# Fitting a minibinder to an RNA methyltransferase

How can a small protein grip a surface that is both oily and highly charged? This site on ribosomal RNA large subunit methyltransferase H, from Clostridia, mixes leucine and isoleucine with lysine, arginine and acidic residues. A partner must cover the nonpolar groups while giving nearby charges company or access to water.

Target sequence: MNITVIYVGGAKDGYISEGCAEFEKRIGAYARLSQIELKEFRVGDESSAASRRLAMENEAKRIIEVLPKKSRRIALCVEGKQMSSPAFAERIERMKDEGCSHIVFIIGGPFGLDESVKALCDMRLSLSEMTFNHRIARLLLLEQIYRALNISSGGNYHK

Starting binder, a 79-residue minibinder that engages the target through two helices: SIEKLKEELRELIEEYFKLRRKLLKLEEKNKGNPSEEDKKEMQNLREQIKFYFKEMVRAIKRIEKEEEEEEKKKKKKKQ

In silico complex, binder last:
Amino acid sequence: MNITVIYVGGAKDGYISEGCAEFEKRIGAYARLSQIELKEFRVGDESSAASRRLAMENEAKRIIEVLPKKSRRIALCVEGKQMSSPAFAERIERMKDEGCSHIVFIIGGPFGLDESVKALCDMRLSLSEMTFNHRIARLLLLEQIYRALNISSGGNYHK
Amino acid sequence: SIEKLKEELRELIEEYFKLRRKLLKLEEKNKGNPSEEDKKEMQNLREQIKFYFKEMVRAIKRIEKEEEEEEKKKKKKKQ
Repeated sequence: MNITVIYVGGAKDGYISEGCAEFEKRIGAYARLSQIELKEFRVGDESSAASRRLAMENEAKRIIEVLPKKSRRIALCVEGKQMSSPAFAERIERMKDEGCSHIVFIIGGPFGLDESVKALCDMRLSLSEMTFNHRIARLLLLEQIYRALNISSGGNYHK
Repeated sequence: SIEKLKEELRELIEEYFKLRRKLLKLEEKNKGNPSEEDKKEMQNLREQIKFYFKEMVRAIKRIEKEEEEEEKKKKKKKQ
């Protein structure tokens, strides 16, 4: 099974980078994980709604161009569906049972994902009603992916 | 070919976002009180944006189908 995580903006902090690398390593025991890092689109005035929308649109263009076309696609966004770790594991297994060999997770930049990207996805996933920095969200997602795969394999990581 | 389909998708993406930017500029120009001509143009842009998004989805599905056929051919060759 192939899992791809597409994300906008790399981690600048050592702890985020190290944590992501650790869970990437652990996920590797269960799946072939690929990560596609896209650059944030820089704007001069982040307080401007027009500038934020421009950033989201340019990031969306980059995402759609690299999106694996034969895949089940999951957008990470606040309005998405929340679920327990066992339910998330079950959802991944269901996708595999439906013949999916490639699952793609998409994490937007600091301003979130444009609607065009979300509309191309099969599912919208929310980690929490709380807002997380997008770099921290990637760390959390990788841990949850590992947890889900560990659950499905009969592991003891999930208590 | 898959490369030709990918090139077509790239052109559709570019046109889709170009139209989105044009609509956004027109909406900002006309906050509160658009003329009848501007209302008509905004509606026309919305219809074009919908059309191009649908074409993007169609192109993606065609690429997916072609990739599936290439995988089937590889499996038959191995047998």

All structures and binding changes here come from a computer model judging predicted interfaces, not from measurement. Each trial edits the running best, initially the starting binder, and is compared with it.

## The target's lysine loop and the binder's charges

Trial 1. What does Ile60Phe do on the binder's second helix?

Result: A predicted gain, making this the running best. Isoleucine rests against the target's Lys69 and Leu120; phenylalanine keeps both and also reaches Leu67 and Arg73. The broad ring probably covers more of this patch, including the carbon stems of its basic residues.

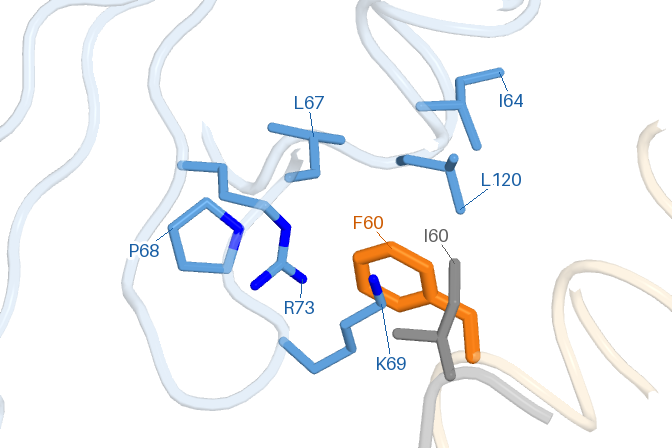
Ile60Phe near the target's Leu67, Lys69, Arg73 and Leu120, with the old side chain gray, the new one orange and target residues blue. The close-ups each come from a single predicted structure, whose polar contacts are dashed; some don't hold up in repeat predictions, and the text doesn't count them.

Trial 2. How does the binder fare with Glu14Lys on the first helix and Phe53Lys and Glu64Asp on the second?

Result: The trio is predicted to weaken binding greatly and is dropped. Position 14 loses its salt bridge to the target's Lys61. Lys53 pairs with the target's Glu115 but gives up the ring's packing on Ser116, while Asp64 stays against the Lys69–Lys70 loop. No single edit can be blamed.

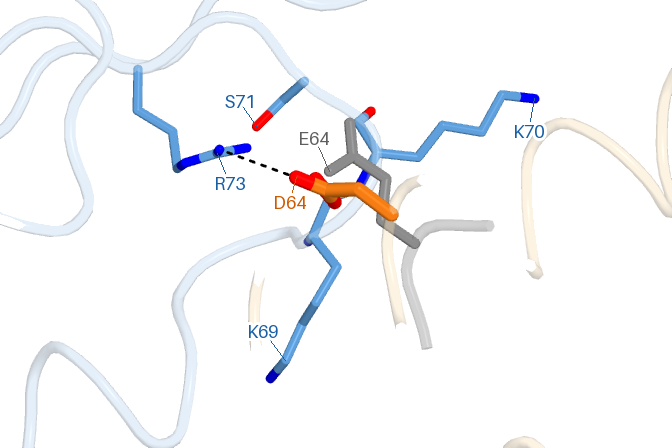
Glu64Asp beside the target's Lys69, Lys70 and Arg73.

Trial 3. What follows from Glu71Arg, toward the end of the second helix?

Result: A large predicted loss, so glutamate stays. Its salt bridge with the target's Lys70 gives way to two neighboring positive charges, and swapping attraction for repulsion is the likely cause.

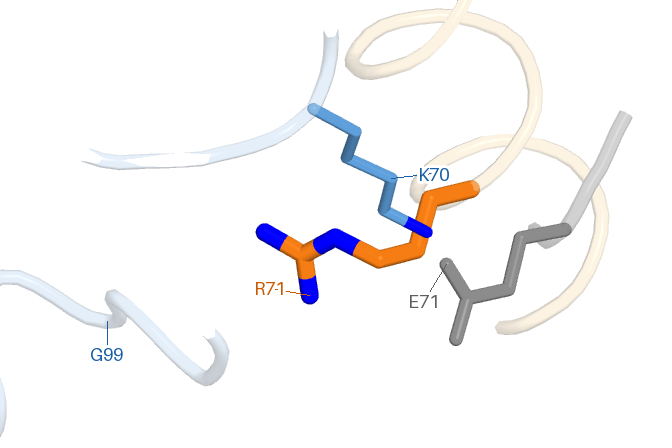
Glu71Arg near the target's Lys70 and Gly99.

Trial 4. What about Glu7Lys, early in the first helix?

Result: The variant scores level with the running best and is not kept. Neither side chain has a lasting contact with the target, which may explain why this charge reversal passes unnoticed.

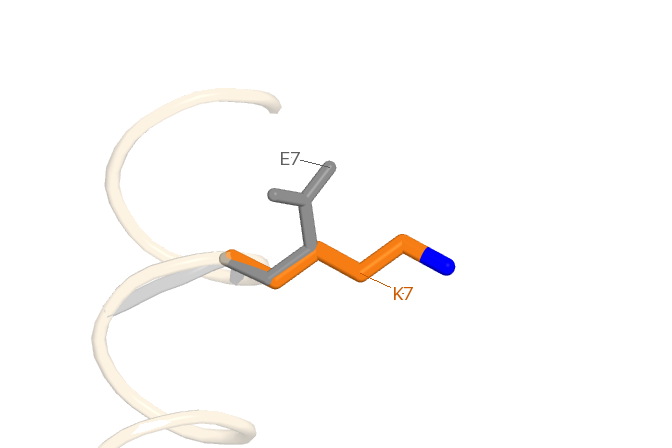
Glu7Lys, with no target residue near enough to draw.

Trial 5. How does Glu27Asp affect the first helix?

Result: It is expected to hurt and is set aside. Glutamate forms a salt bridge with the target's Arg53, whereas aspartate makes no steady contact. The charge is the same, but a side chain one carbon shorter apparently cannot span the gap.

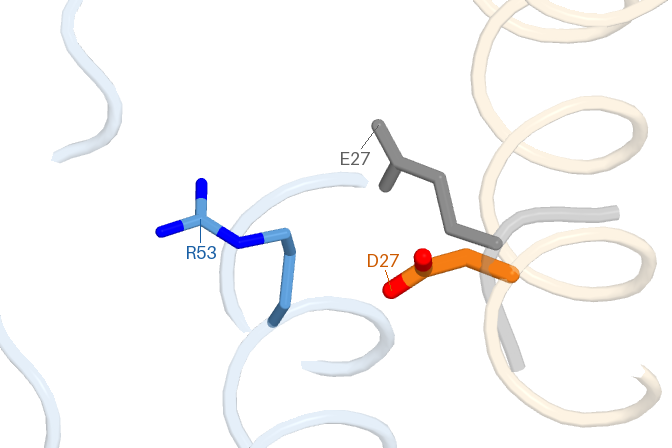
Glu27Asp and the target's Arg53.

## Around the target's Ile64, Ser116 and Leu120

Trial 6. What happens when the second helix takes Phe53Tyr, Met56Leu and Glu64Gly?

Result: Together they are predicted to stabilize the complex, and all are carried forward. Tyr53 preserves the ring's packing on the target's Ser116 and Ala119 and adds a hydrogen bond to the Ser116 backbone. Leu56 only grazes the target's Ile64, where methionine packed, and Gly64 hardly meets the lysine loop. The hydrogen bond is a plausible benefit, but it is not tested alone.

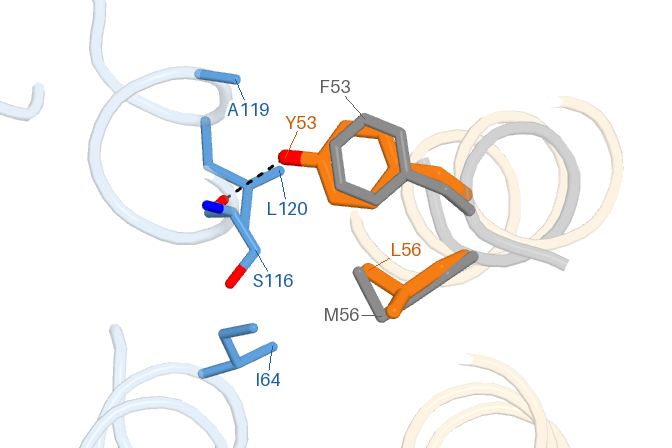
Phe53Tyr and Met56Leu near the target's Ile64, Ser116, Ala119 and Leu120.

Trial 7. What does Ile63Gln do, further along that helix?

Result: No appreciable change is predicted, and isoleucine stays. Both residues lie against the target's Lys69, so this contact seems to accept a polar side chain. A new salt bridge from binder Arg10 to target Glu65 brings no net benefit.

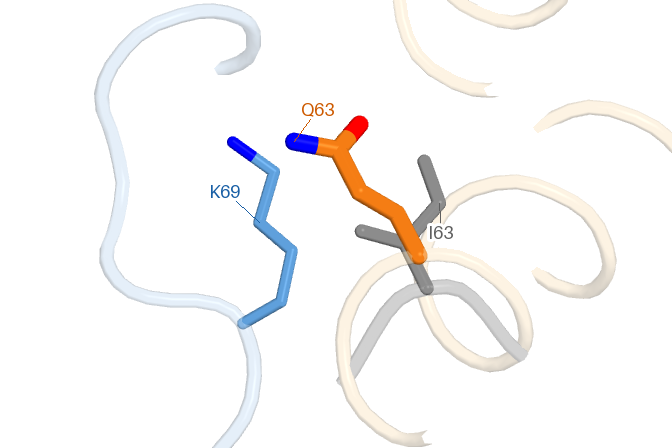
Ile63Gln beside the target's Lys69.

Trial 8. How do Glu14Arg and Leu56Arg, one on each helix, play out?

Result: The pair scores far below the running best and is discarded. Arg14 loses the link to the target's Lys61. Arg56 moves onto the target's Ser116, while the binder's Tyr53 loses its packing and hydrogen bond there. Arginine may be crowding out tyrosine, though either edit could be responsible.

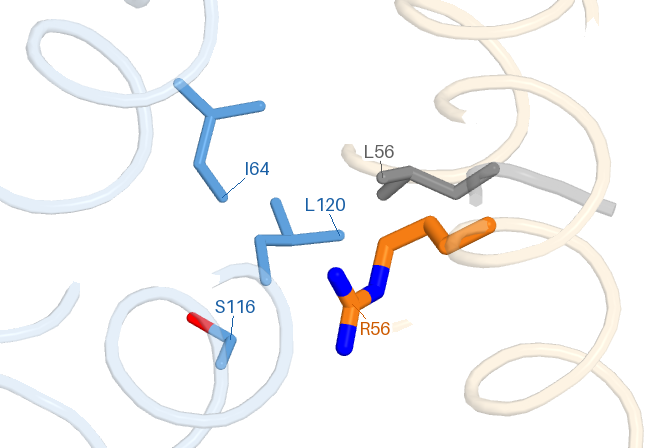
Leu56Arg near the target's Ile64, Ser116 and Leu120.

Trial 9. What comes of Glu14Asp, with Lys40Ala and Met42Ile on the second helix?

Result: Predicted binding is about the same, and none is kept. Binder positions 40 and 42 have no steady target contact before or after. Asp14 merely brushes the target's Lys61, so the salt bridge looks dispensable. If position 14 contributed to the earlier losses, the added positive charge is the likelier reason.

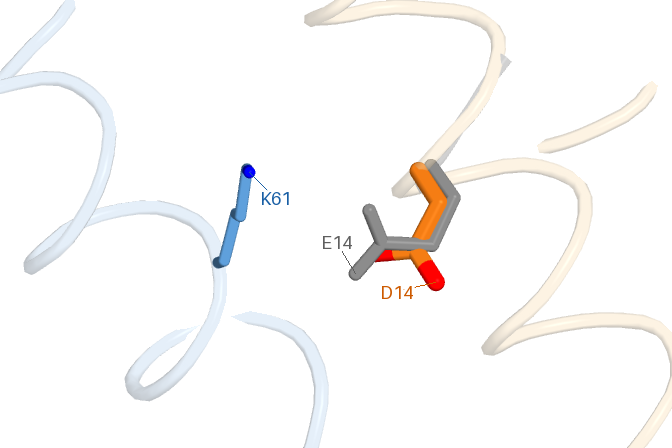
Glu14Asp and the target's Lys61.

Trial 10. What is the effect of Phe60Lys on the second helix?

Result: It is predicted to destabilize the complex, so phenylalanine remains. Lysine hydrogen-bonds to the target's backbone at Ile64, Glu65 and Leu67, but surrenders the ring's packing on Lys69, Arg73 and Leu120. Those bonds apparently cannot repay the lost nonpolar cover.

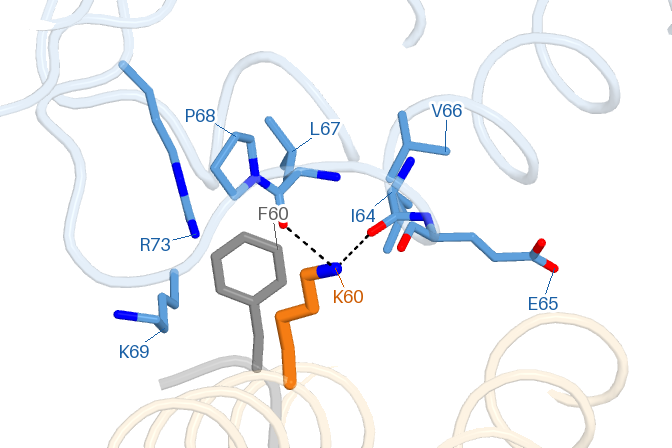
Phe60Lys among the target's Ile64, Glu65, Leu67, Lys69 and Arg73.

## The face of the binder's first helix

Trial 11. What if Ile13Phe on the first helix accompanies Gly64Asp on the second?

Result: A large predicted loss, with no reliable binding arrangement, and both are dropped. In the running best, Ile13 fits against the target's Lys61 and Ile64, while Gly64 skims the lysine loop. A ring might be too bulky at position 13, but the new contacts are unknown and the edits cannot be separated.

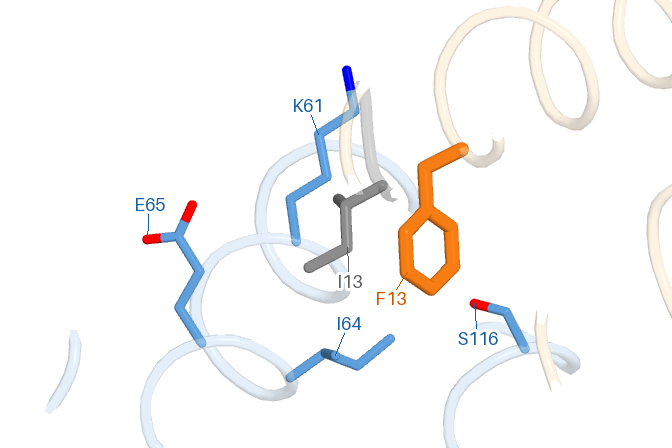
Ile13Phe near the target's Lys61, Ile64, Glu65 and Ser116.

Trial 12. How does Tyr16Phe fare alongside Glu67Arg on the second helix?

Result: The pair is expected to hurt badly and is rejected; the model cannot place the binder with confidence. Tyr16 normally leans on the target's Ser116, and Glu67 lightly touches its Lys69. Removing a hydroxyl or bringing positive charge toward the lysine loop could each matter.

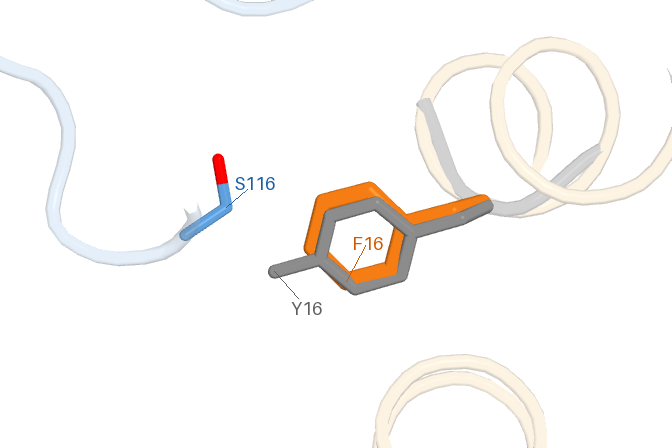
Tyr16Phe by the target's Ser116, with the variant overlaid on the earlier design's pose.

Trial 13. What do Ile13Leu, Arg20Tyr and Leu24Met do along the first helix?

Result: They score far below the running best, with no trustworthy pose, and are not kept. Ile13 and Leu24 ordinarily pack on the target's Lys61–Ile64 stretch and Arg53, respectively. Arg20 forms salt bridges with the target's Glu57 and Asp114, which tyrosine cannot reproduce. That is the sharpest chemical change, though it is not isolated here.

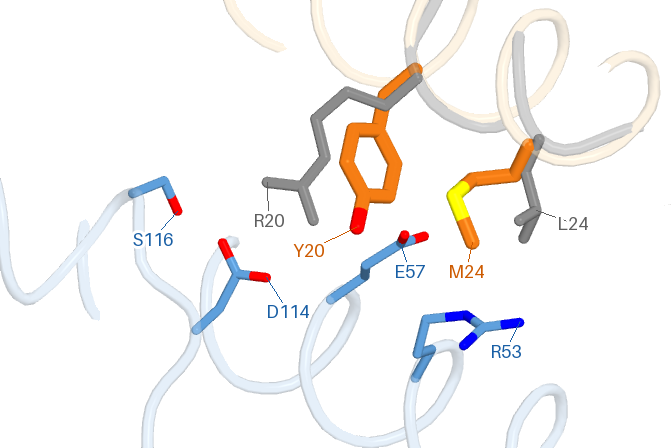
Arg20Tyr and Leu24Met near the target's Arg53, Glu57 and Asp114, with the variant overlaid on the earlier design's pose.

Trial 14. What does Phe17His do in the middle of this face?

Result: The prediction hardly moves, and phenylalanine stays. Histidine keeps the packing on the target's Glu57 and Lys61, loses Ala60, and hydrogen-bonds to Asp114 and Ser116. Meanwhile, the binder's Arg20 loses its salt bridge to Glu57 and Tyr53 its backbone hydrogen bond, so gains and losses may cancel.

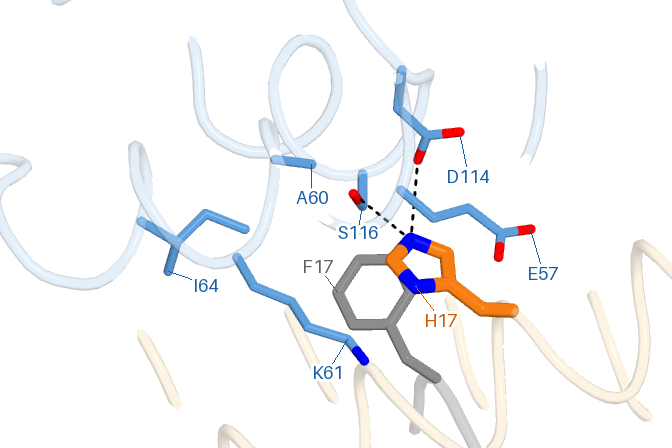
Phe17His among the target's Glu57, Ala60, Lys61, Asp114 and Ser116.

Trial 15. And what about Arg20Phe by itself?

Result: It is predicted to weaken binding severely, leaving the binder's placement uncertain, so arginine is retained. An uncharged ring cannot pair with the target's Glu57 and Asp114. Together with the tyrosine variant, this suggests that the acidic patch needs a positive partner.

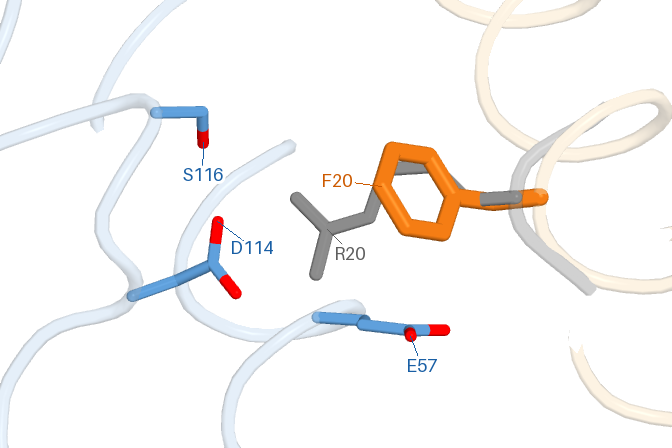
Arg20Phe near the target's Glu57 and Asp114, with the variant overlaid on the earlier design's pose.

Trial 16. How does the binder respond to Arg21Ser on the first helix and Lys54Ala on the second?

Result: The pair is expected to help and becomes the running best. Arg21 only skims the target's Leu54 and Glu57, and serine barely meets Glu57; binder position 54 has no steady contact either way. Elsewhere, the binder's Leu24 and Glu28 now pack on the target's Ala50, and Glu27 bridges to Arg53. Trimming long side chains may let the helix settle, though neither edit earns separate credit.

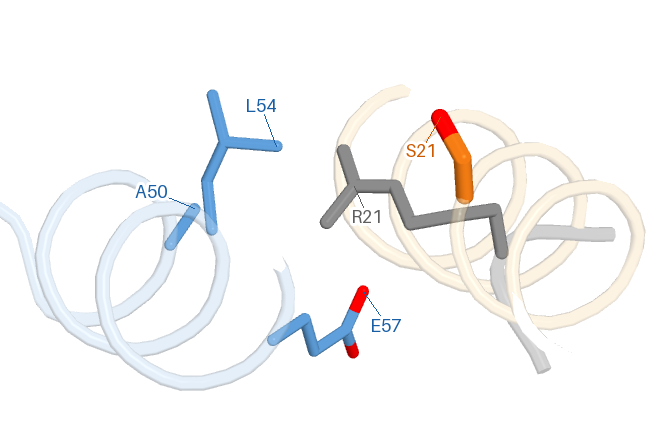
Arg21Ser near the target's Ala50, Leu54 and Glu57.

## The binder's second helix along the lysine loop

Trial 17. What does Gly64Glu, restoring the starting residue, do?

Result: It scores on a par with the running best, so glycine stays. Glutamate packs on the target's Lys69 and pairs with Arg73, but the binder's Lys61 now also sits near that arginine, perhaps offsetting the attraction. The tie suggests glycine was not the main source of trial 6's gain.

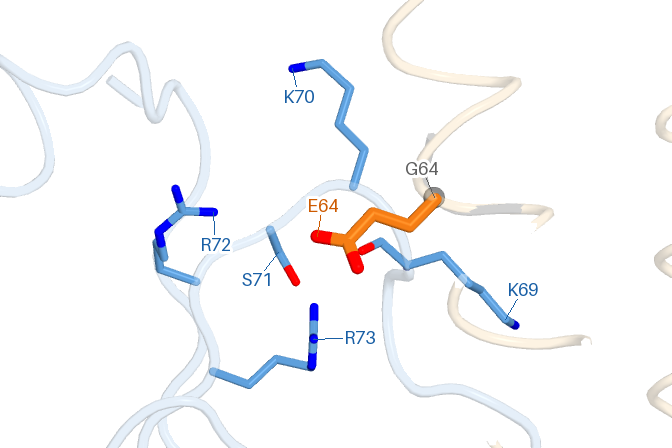
Gly64Glu near the target's Lys69, Lys70 and Arg73.

Trial 18. What about another reversion, Phe60Ile?

Result: A large predicted loss, and the ring is retained. The binder shifts, with Ile60 meeting the target's Ile136 instead of Leu67, Lys69, Arg73 and Leu120. Packing by the binder's Phe17 and Leu24 also suffers. The starting binder sat at the site with isoleucine, so later edits may have increased its reliance on the ring.

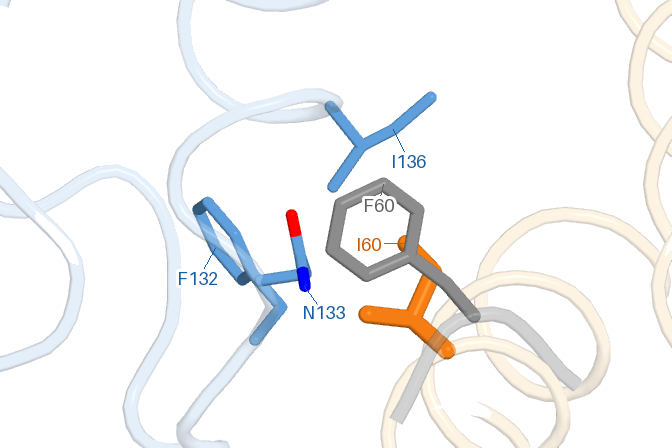
Phe60Ile near the target's Phe132, Asn133 and Ile136, with the old binder overlaid on the new pose.

Trial 19. What happens with Glu27Asp on the first helix plus Glu68Arg and Glu71Arg on the second?

Result: The combination is predicted to destabilize the complex strongly, yields no dependable pose, and is dropped. It shortens the partner of the target's Arg53 and replaces the glutamates beside Lys70 with positive residues. Glu27Asp and Glu71Arg each scored lower alone, so the effect of Glu68Arg remains unknown.

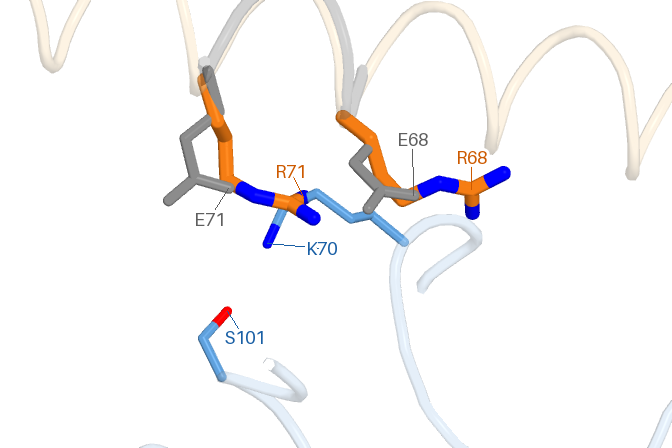
Glu68Arg and Glu71Arg near the target's Lys70 and Ser101, with the variant overlaid on the earlier design's pose.

## What this target wants

The overall best comes from trial 16 and carries Arg21Ser, Phe53Tyr, Lys54Ala, Met56Leu, Ile60Phe and Glu64Gly. It scores far above the starting binder, with a confidently predicted interface.

Final sequence: SIEKLKEELRELIEEYFKLRSKLLKLEEKNKGNPSEEDKKEMQNLREQIKFYYAELVRAFKRIGKEEEEEEKKKKKKKQ

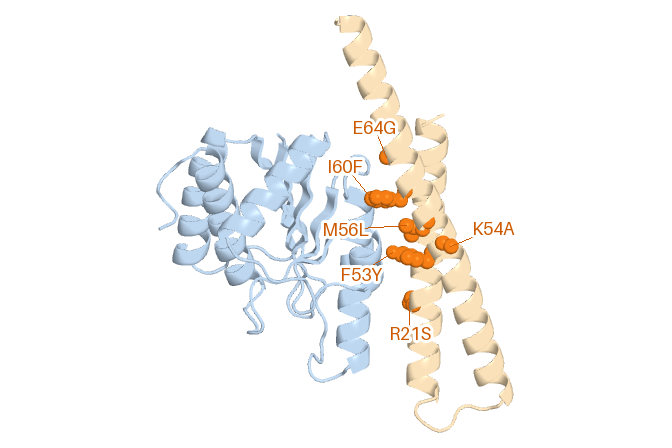
The final complex, with the target pale blue, the binder pale orange and side chains that differ from the start as orange spheres.

The predictions favor a nonpolar ring at binder position 60, covering the target's Leu67, Lys69, Arg73 and Leu120. They also favor complementary charges with enough reach: Arg20 for the target's Glu57 and Asp114, Glu27 for its Arg53, and Glu71 for its Lys70.

Around these, the binder's Ile13, Phe17 and Leu24 pack along one target helix, while Tyr16 and Tyr53 meet the target's Ser116. Most of these are tested only in combination, as are the small residues at binder positions 21 and 54. Histidine at 17, glutamine at 63 and glutamate at 64 are tolerated, showing that extra polar contacts need not improve predicted binding.

The predictions argue against isoleucine or lysine at binder position 60, an aromatic residue at 20, a shorter acid at 27 and positive charge at 71. Less certainly, they also discourage positive residues at 14, 53, 56, 67 and 68.